Student: The site on this target, a core-binding (CB) domain-containing protein from Actinomycetes, features a loop aspartate that a nanobody meets through both backbone and side chain.
Target: MVGDEYYPDHLLPVIREQEVRYRRFAELREQVLLEYGYNTARAYWGDLEDVFRWAVERDKDVLALTEKDVKQYIALLRRRKYSHNTIRRHVTTLRKLYDELISRGHRNDNPAKRVIVTSVATKPNAV
Starting nanobody: DVQLVESGGGLVQPGGSLRLSCAASESIQSTLRMAWYRQGPGEQRELVAVISNDGVTSYADSVKGRFTISRDNAKNMVYLLMSNLRPEDTAVYYCNRNRRDPWGQGTQVTVSS

Backbone model:
Amino acid sequence: MVGDEYYPDHLLPVIREQEVRYRRFAELREQVLLEYGYNTARAYWGDLEDVFRWAVERDKDVLALTEKDVKQYIALLRRRKYSHNTIRRHVTTLRKLYDELISRGHRNDNPAKRVIVTSVATKPNAV
Amino acid sequence: DVQLVESGGGLVQPGGSLRLSCAASESIQSTLRMAWYRQGPGEQRELVAVISNDGVTSYADSVKGRFTISRDNAKNMVYLLMSNLRPEDTAVYYCNRNRRDPWGQGTQVTVSS
Repeated sequence: MVGDEYYPDHLLPVIREQEVRYRRFAELREQVLLEYGYNTARAYWGDLEDVFRWAVERDKDVLALTEKDVKQYIALLRRRKYSHNTIRRHVTTLRKLYDELISRGHRNDNPAKRVIVTSVATKPNAV
Repeated sequence: DVQLVESGGGLVQPGGSLRLSCAASESIQSTLRMAWYRQGPGEQRELVAVISNDGVTSYADSVKGRFTISRDNAKNMVYLLMSNLRPEDTAVYYCNRNRRDPWGQGTQVTVSS
């Protein structure tokens, strides 16, 4: 048995919910991507898949992320050494995802709206 | 780390009701699953109920039909409404993000005739 002890059978409906959430996320991803050409859509698809995987690994609801969650995700992308432009693209894609959720009435705020991506991670070492 | 503080336990007669509360120190808005566990004297801690962020619930067979889990993300609260309590429900009750946090002090529920 892997993980904490085992998953009792009465919890299986909740555990299986991740498959349903992935299908909902995939539909949302399709709507966000409909307006873009192939190369842009392909890059944004990867961005959205990555954030979904990150959320699943941390038992987070990707559709309900807070600004703090988004900042944590961006910090991960910096630790992966992604370029400034790549990280900015991820933030842009997240903004589009949450704008789509707002337009559908599923939430009333965009947690990526005020997130700023700087070109260099500055360390306080001048003191 | 999120601190989770359980309350609402007490001494109650069989057939009685209690409502347990769990207050989180940080937002649970994006937390997919919240859960209640219990541990009786000399027993292993067991999962009692789970609620997902979209409201899907699941219960241990021993409490199904008697207990109701709920969450209020705006208030950072999780609840367990316990009805028709039995002596075997006597335990310390804990809430947790599906085993992701250190365990809190819990809240004692004692069902005694």
How do they fit together?

Tutor: All structures and binding effects here come from calculation, not experiment. Numbering is sequential along each chain. That aspartate is target D59, which hydrogen-bonds to the backbone of binder L32 and R33 in CDR1. CDR2 faces the target helix carrying E17 and R21.

Student: Categorise L32V with D54N: is it predicted to enhance affinity, reduce it or leave it alone?

Tutor: Affinity-enhancing, as modelled, so both mutations stay. Binder V32 keeps leucine's backbone bond to target D59 and its packing against R21, D59, K60 and D61. Binder D54 forms salt bridges with target R21 and R24 but sits near the like-charged E17. N54 trades those bridges for a hydrogen bond to E17, while binder N53 gains one to R21. Relieving repulsion may help, though the mutations are not separated.

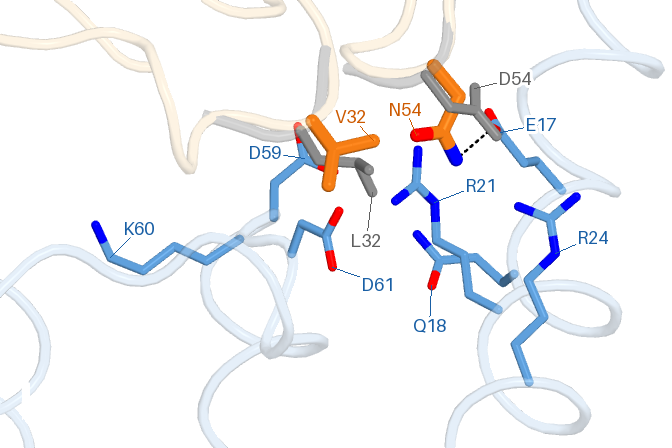
L32V and D54N near target E17, R21 and D59, with old side chains gray, new ones orange and target residues blue. The close-ups each come from a single predicted structure, whose polar contacts are dashed; the description keeps to bonds found in a majority of the models.

Student: Do R33H, S58G and D101T make it a better binder?

Tutor: Yes, by prediction, and all carry forward. In CDR1, H33 replaces arginine's salt bridge to target D59 with a hydrogen bond, keeps the backbone bond and packs against V14, Q18 and D59. The compact ring may fit more snugly. In CDR2, G58 gives up serine's bond to target H10, and CDR3 position 101 has no lasting contact either way.

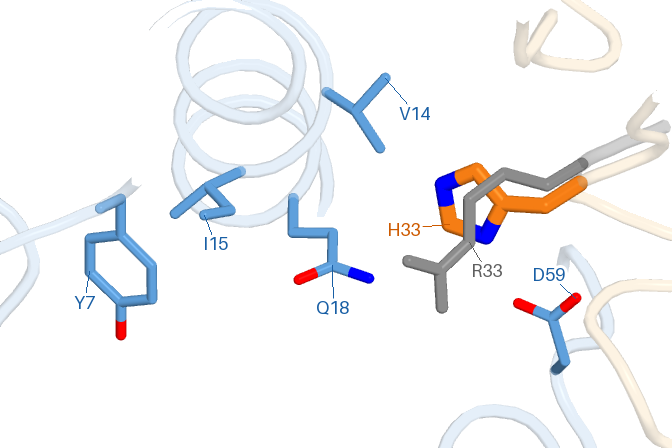
R33H beside target V14, Q18 and D59.

Student: What is the predicted effect of N53Q with R100D on binding?

Tutor: Negative. Binder N53 hydrogen-bonds to target R21 and D61, whereas the longer glutamine only rests against D61. In CDR3, R100 bonds to the backbone of target E57 and lies against R58 and D59. Aspartate loses all this, plausibly being too short and negatively charged beside acidic residues.

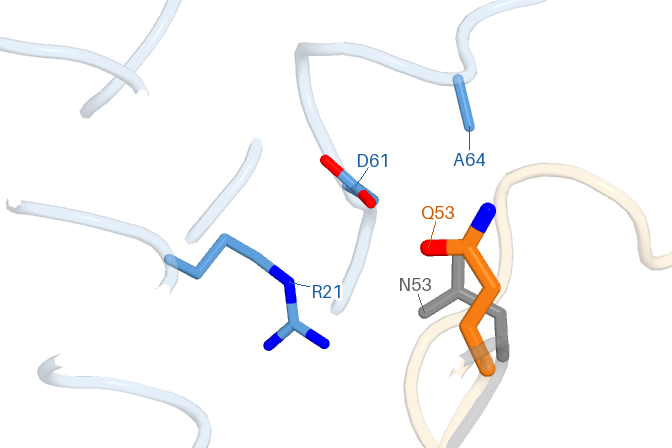
N53Q near target R21 and D61.

Student: Does Y59W with N98Q leave predicted binding better or worse than the best design so far?

Tutor: Much worse. Binder Y59 in CDR2 only grazes target H10, and tryptophan grazes H10 and L11. N98 in CDR3 brushes target D59, while glutamine holds no contact. The pose shifts, costing binder V56 its packing on target E17 and binder R100 its packing on D59. Added bulk may be responsible.

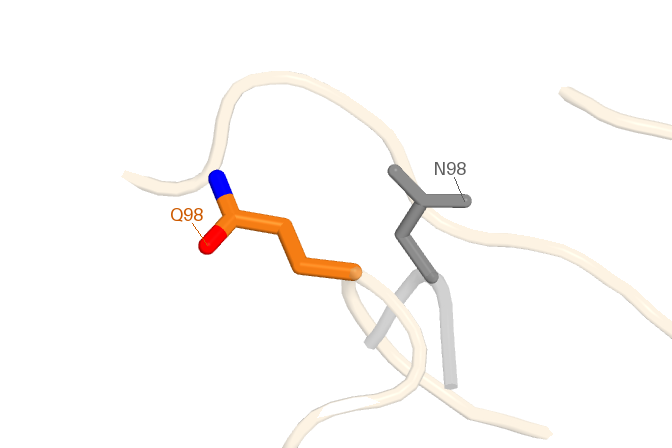
N98Q, with the old binder overlaid on the new pose and no target residue near enough to draw.

Student: How would you categorise S27A, V32T and R100Q for predicted affinity?

Tutor: Strongly affinity-reducing. No reliable binding pose emerges, so only the old contacts can guide us. Binder S27 in CDR1 merely skims target T66. Threonine puts a hydroxyl into V32's packed position, and glutamine removes R100's positive charge near target E57 and D59. Either could matter.

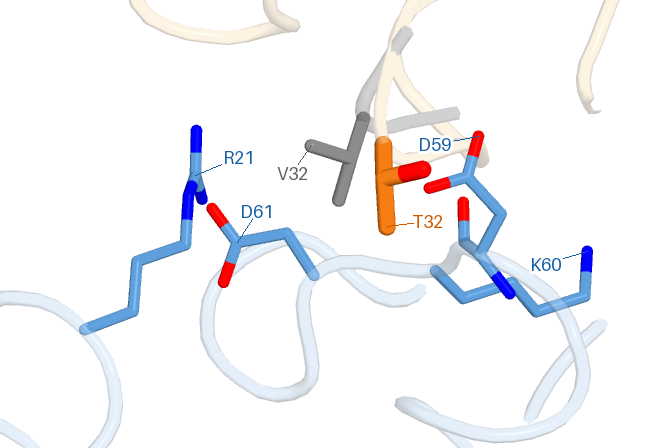
V32T overlaid on the earlier pose, near target R21, D59, K60 and D61.

Student: Do V32I, S52T and R100K improve binding?

Tutor: No, predicted binding is far worse, with no convincing pose. These mutations look conservative, but added carbons might crowd binder position 32 against the target loop or disturb S52's hydrogen bond from CDR2 to target E17. Lysine keeps R100's charge but lacks its broad hydrogen-bonding group.

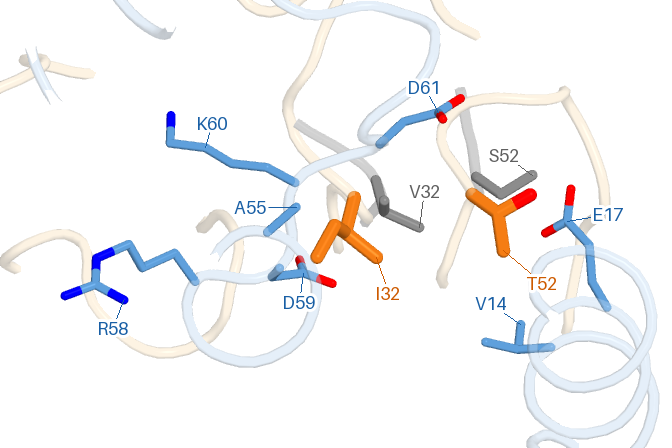
V32I and S52T overlaid on the earlier pose, near target E17, D59 and D61.

Student: What effect on binding is expected from H33P with N54F?

Tutor: Strongly negative, and the binder cannot be placed with confidence. Proline has neither a backbone NH nor a polar side chain, so it probably disrupts binder H33's bonds to target D59. Phenylalanine cannot reproduce binder N54's bond to target E17.

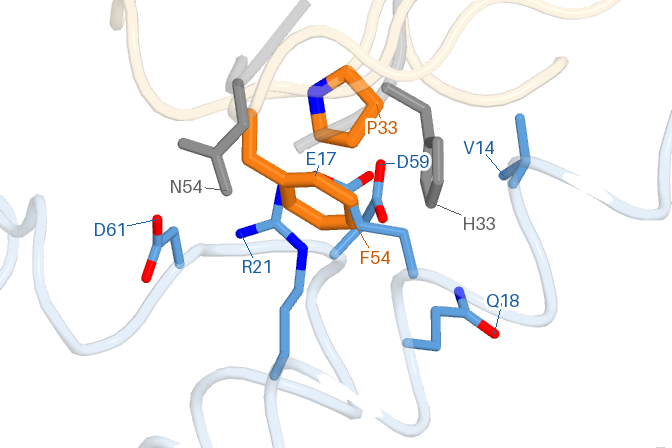
H33P and N54F overlaid on the earlier pose, near target E17, Q18 and D59.

Student: Better or worse with T31N, N53T and T57Y?

Tutor: Far worse in the prediction, which leaves the pose unresolved. Binder T31 in CDR1 and T57 in CDR2 only brush target D59 and P13, respectively. Losing binder N53's bonds to target R21 and D61 is the likeliest cause, though it is not isolated.

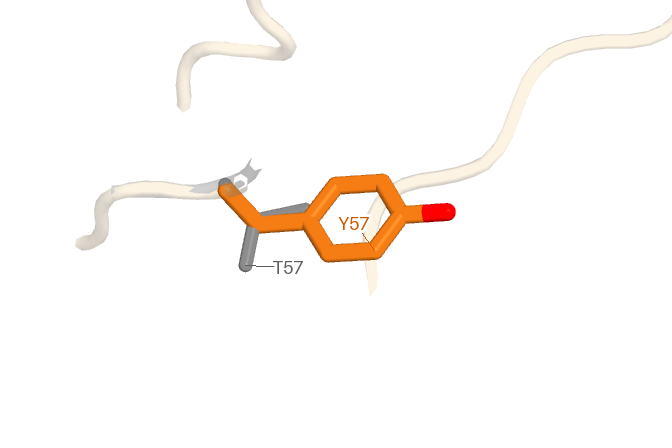
T57Y overlaid on the earlier pose, with no target residue near enough to draw.

Student: Which affinity category fits T31I with Y59I?

Tutor: Predicted to be affinity-enhancing, making this the best design so far. Binder I31 skims target D59 just as threonine does. Binder I59 gains a backbone hydrogen bond to target H10, which tyrosine only grazes. The side chain may help indirectly, by letting the backbone settle closer.

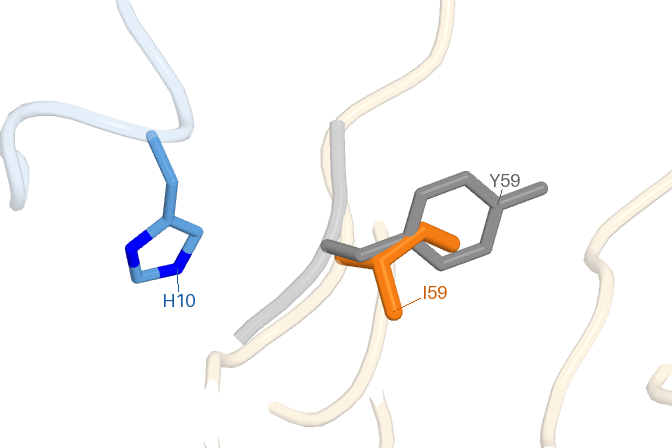
Y59I beside target H10.

Student: Do S30K and S52G make a better binder?

Tutor: No, a far worse one by prediction, without a credible pose. Binder S30 in CDR1 pairs backbones with target D61, nestles against A64 and L65, and hydrogen-bonds to D69. Lysine complements the acidic neighbours but may not fit. Glycine removes the hydroxyl that binder S52 offers target E17.

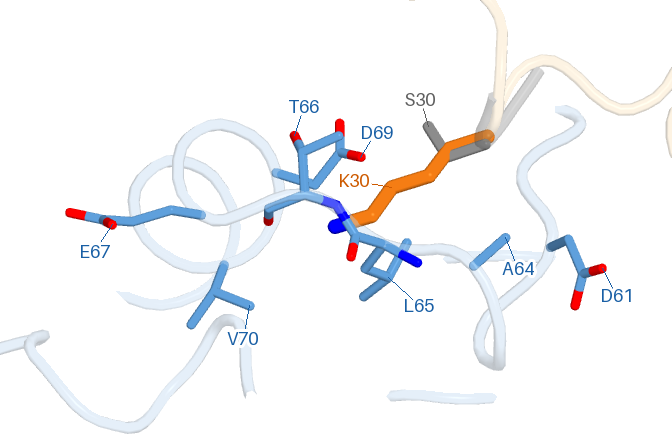
S30K overlaid on the earlier pose, near target D61, A64, L65 and D69.

Student: What is the computed effect of S27K, S30T and V32L on binding?

Tutor: Strongly negative, with no dependable pose. All enlarge CDR1 side chains: S27 near target T66, S30 against A64 and L65, and V32 against residues 59 to 61. Crowding is possible, but the starting design accommodates L32, so leucine alone is not an obvious explanation.

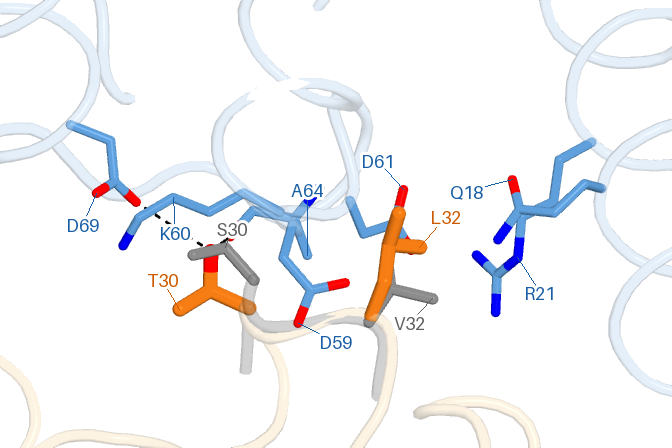
V32L and S30T near target D59, D61, A64 and D69.

Student: Does I31L with V32D bind better or worse than the best design so far?

Tutor: Far worse, as computed, and the pose is uncertain. Binder I31 makes little contact, but aspartate replaces V32's nonpolar packing with a negative charge near target D59 and D61. Repulsion seems likely.

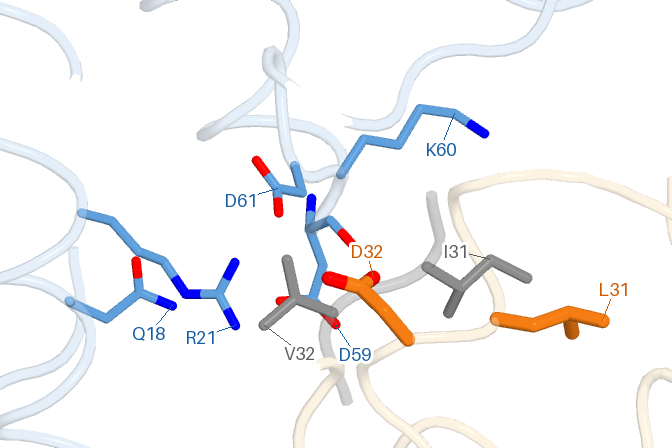
V32D and I31L overlaid on the earlier pose, near target D59, K60 and D61.

Student: Categorise G58L with R100E for me.

Tutor: Strongly affinity-reducing in the prediction, with no trustworthy pose. Binder G58 lies lightly against target H10, L11 and V14, where leucine may lack room. Glutamate reverses binder R100's charge beside target E57 and D59, probably an unwelcome pairing.

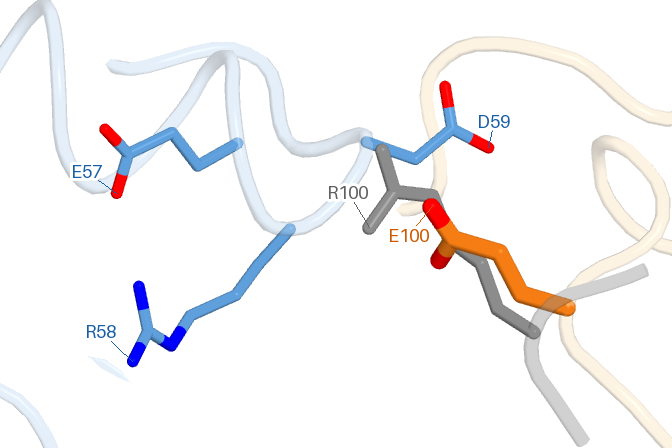
R100E near target E57, R58 and D59.

Student: Do V50M and N54K make the binder better?

Tutor: No, it is predicted to be worse. In CDR2, M50 brushes target L11 and V14 just as valine does. Binder K54 loses asparagine's bond to target E17 and forms no salt bridge, perhaps because the positive R21 is also close.

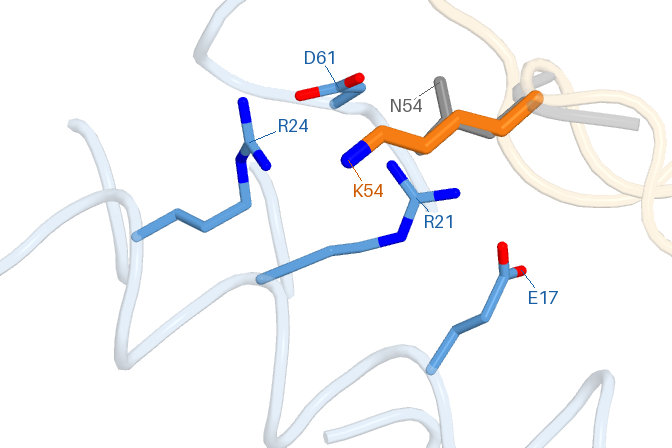
N54K near target E17, R21, R24 and D61.

Student: How do S27T, S30T and N54D affect modelled binding?

Tutor: Negatively. Binder T27 still only skims target T66. T30 keeps serine's bonds to target D61 and D69, but packs against D69 instead of A64 and L65. Binder D54 regains salt bridges to target R21 and R24 while sitting near the acidic E17 and D61. That mixed patch may suit a neutral amide better than either charge.

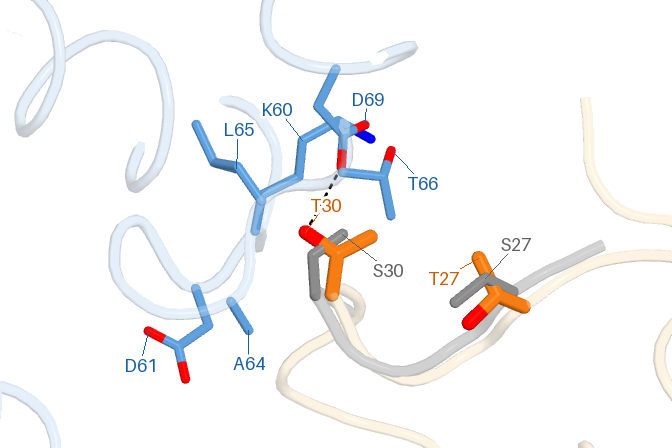
S30T and S27T near target D61, A64, T66 and D69.

Student: And S30G, V32L and I59T: better or worse?

Tutor: Predicted binding is far worse. Binder G30 keeps the backbone bond to target D61 but loses serine's bond to D69 and its packing. L32 retains its backbone bond to target D59 but no longer packs against D61. Binder T59 loses the bond to target H10. These losses probably add up.

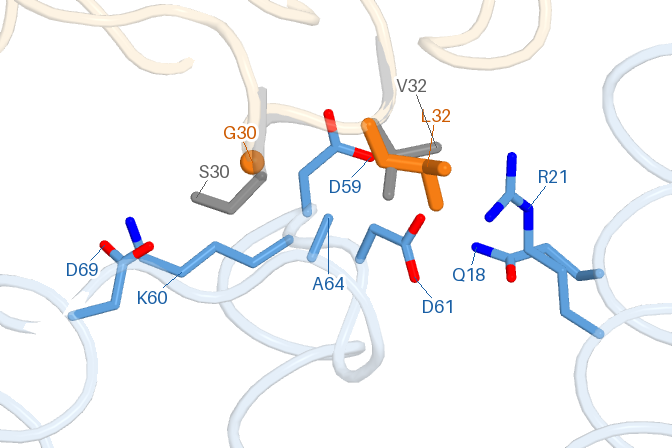
V32L and S30G near target D59, D61, A64 and D69.

Student: Which design is best overall?

Tutor: The one carrying T31I, L32V, R33H, D54N, S58G, Y59I and D101T. It is predicted to bind far better than the start, with a confidently modelled interface.
Final nanobody: DVQLVESGGGLVQPGGSLRLSCAASESIQSIVHMAWYRQGPGEQRELVAVISNNGVTGIADSVKGRFTISRDNAKNMVYLLMSNLRPEDTAVYYCNRNRRTPWGQGTQVTVSS

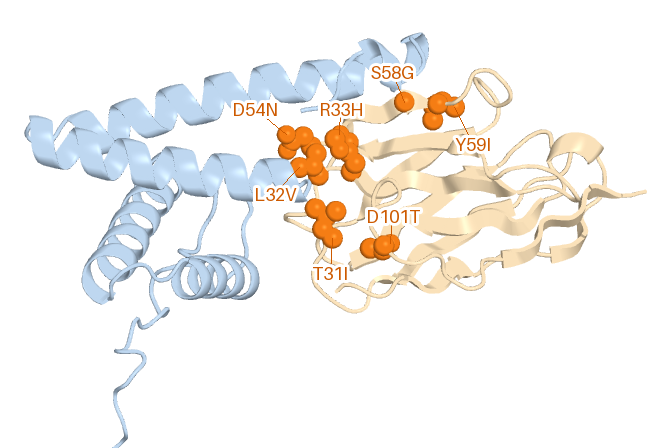
The final complex, with the target pale blue, the binder pale orange and side chains changed from the start as orange spheres.

Student: So what does this target want from a binder?

Tutor: The predictions favor a CDR1 fitted closely to target residues 59 to 69: small, polar S30 for D61 and D69, compact, nonpolar V32 against the loop, and H33 bonding to D59. In CDR2 they favor short, neutral hydrogen-bonding side chains, with binder S52 and N54 meeting target E17 and N53 bridging R21 and D61. Binder I59 adds a backbone bond to target H10, and R100 reaches target E57.

They disfavor acids at binder positions 32 and 100, either charge at 54, proline at 33 and extra bulk at 30, 32 or 58. Since the mutations come in groups, each single-position preference remains an inference.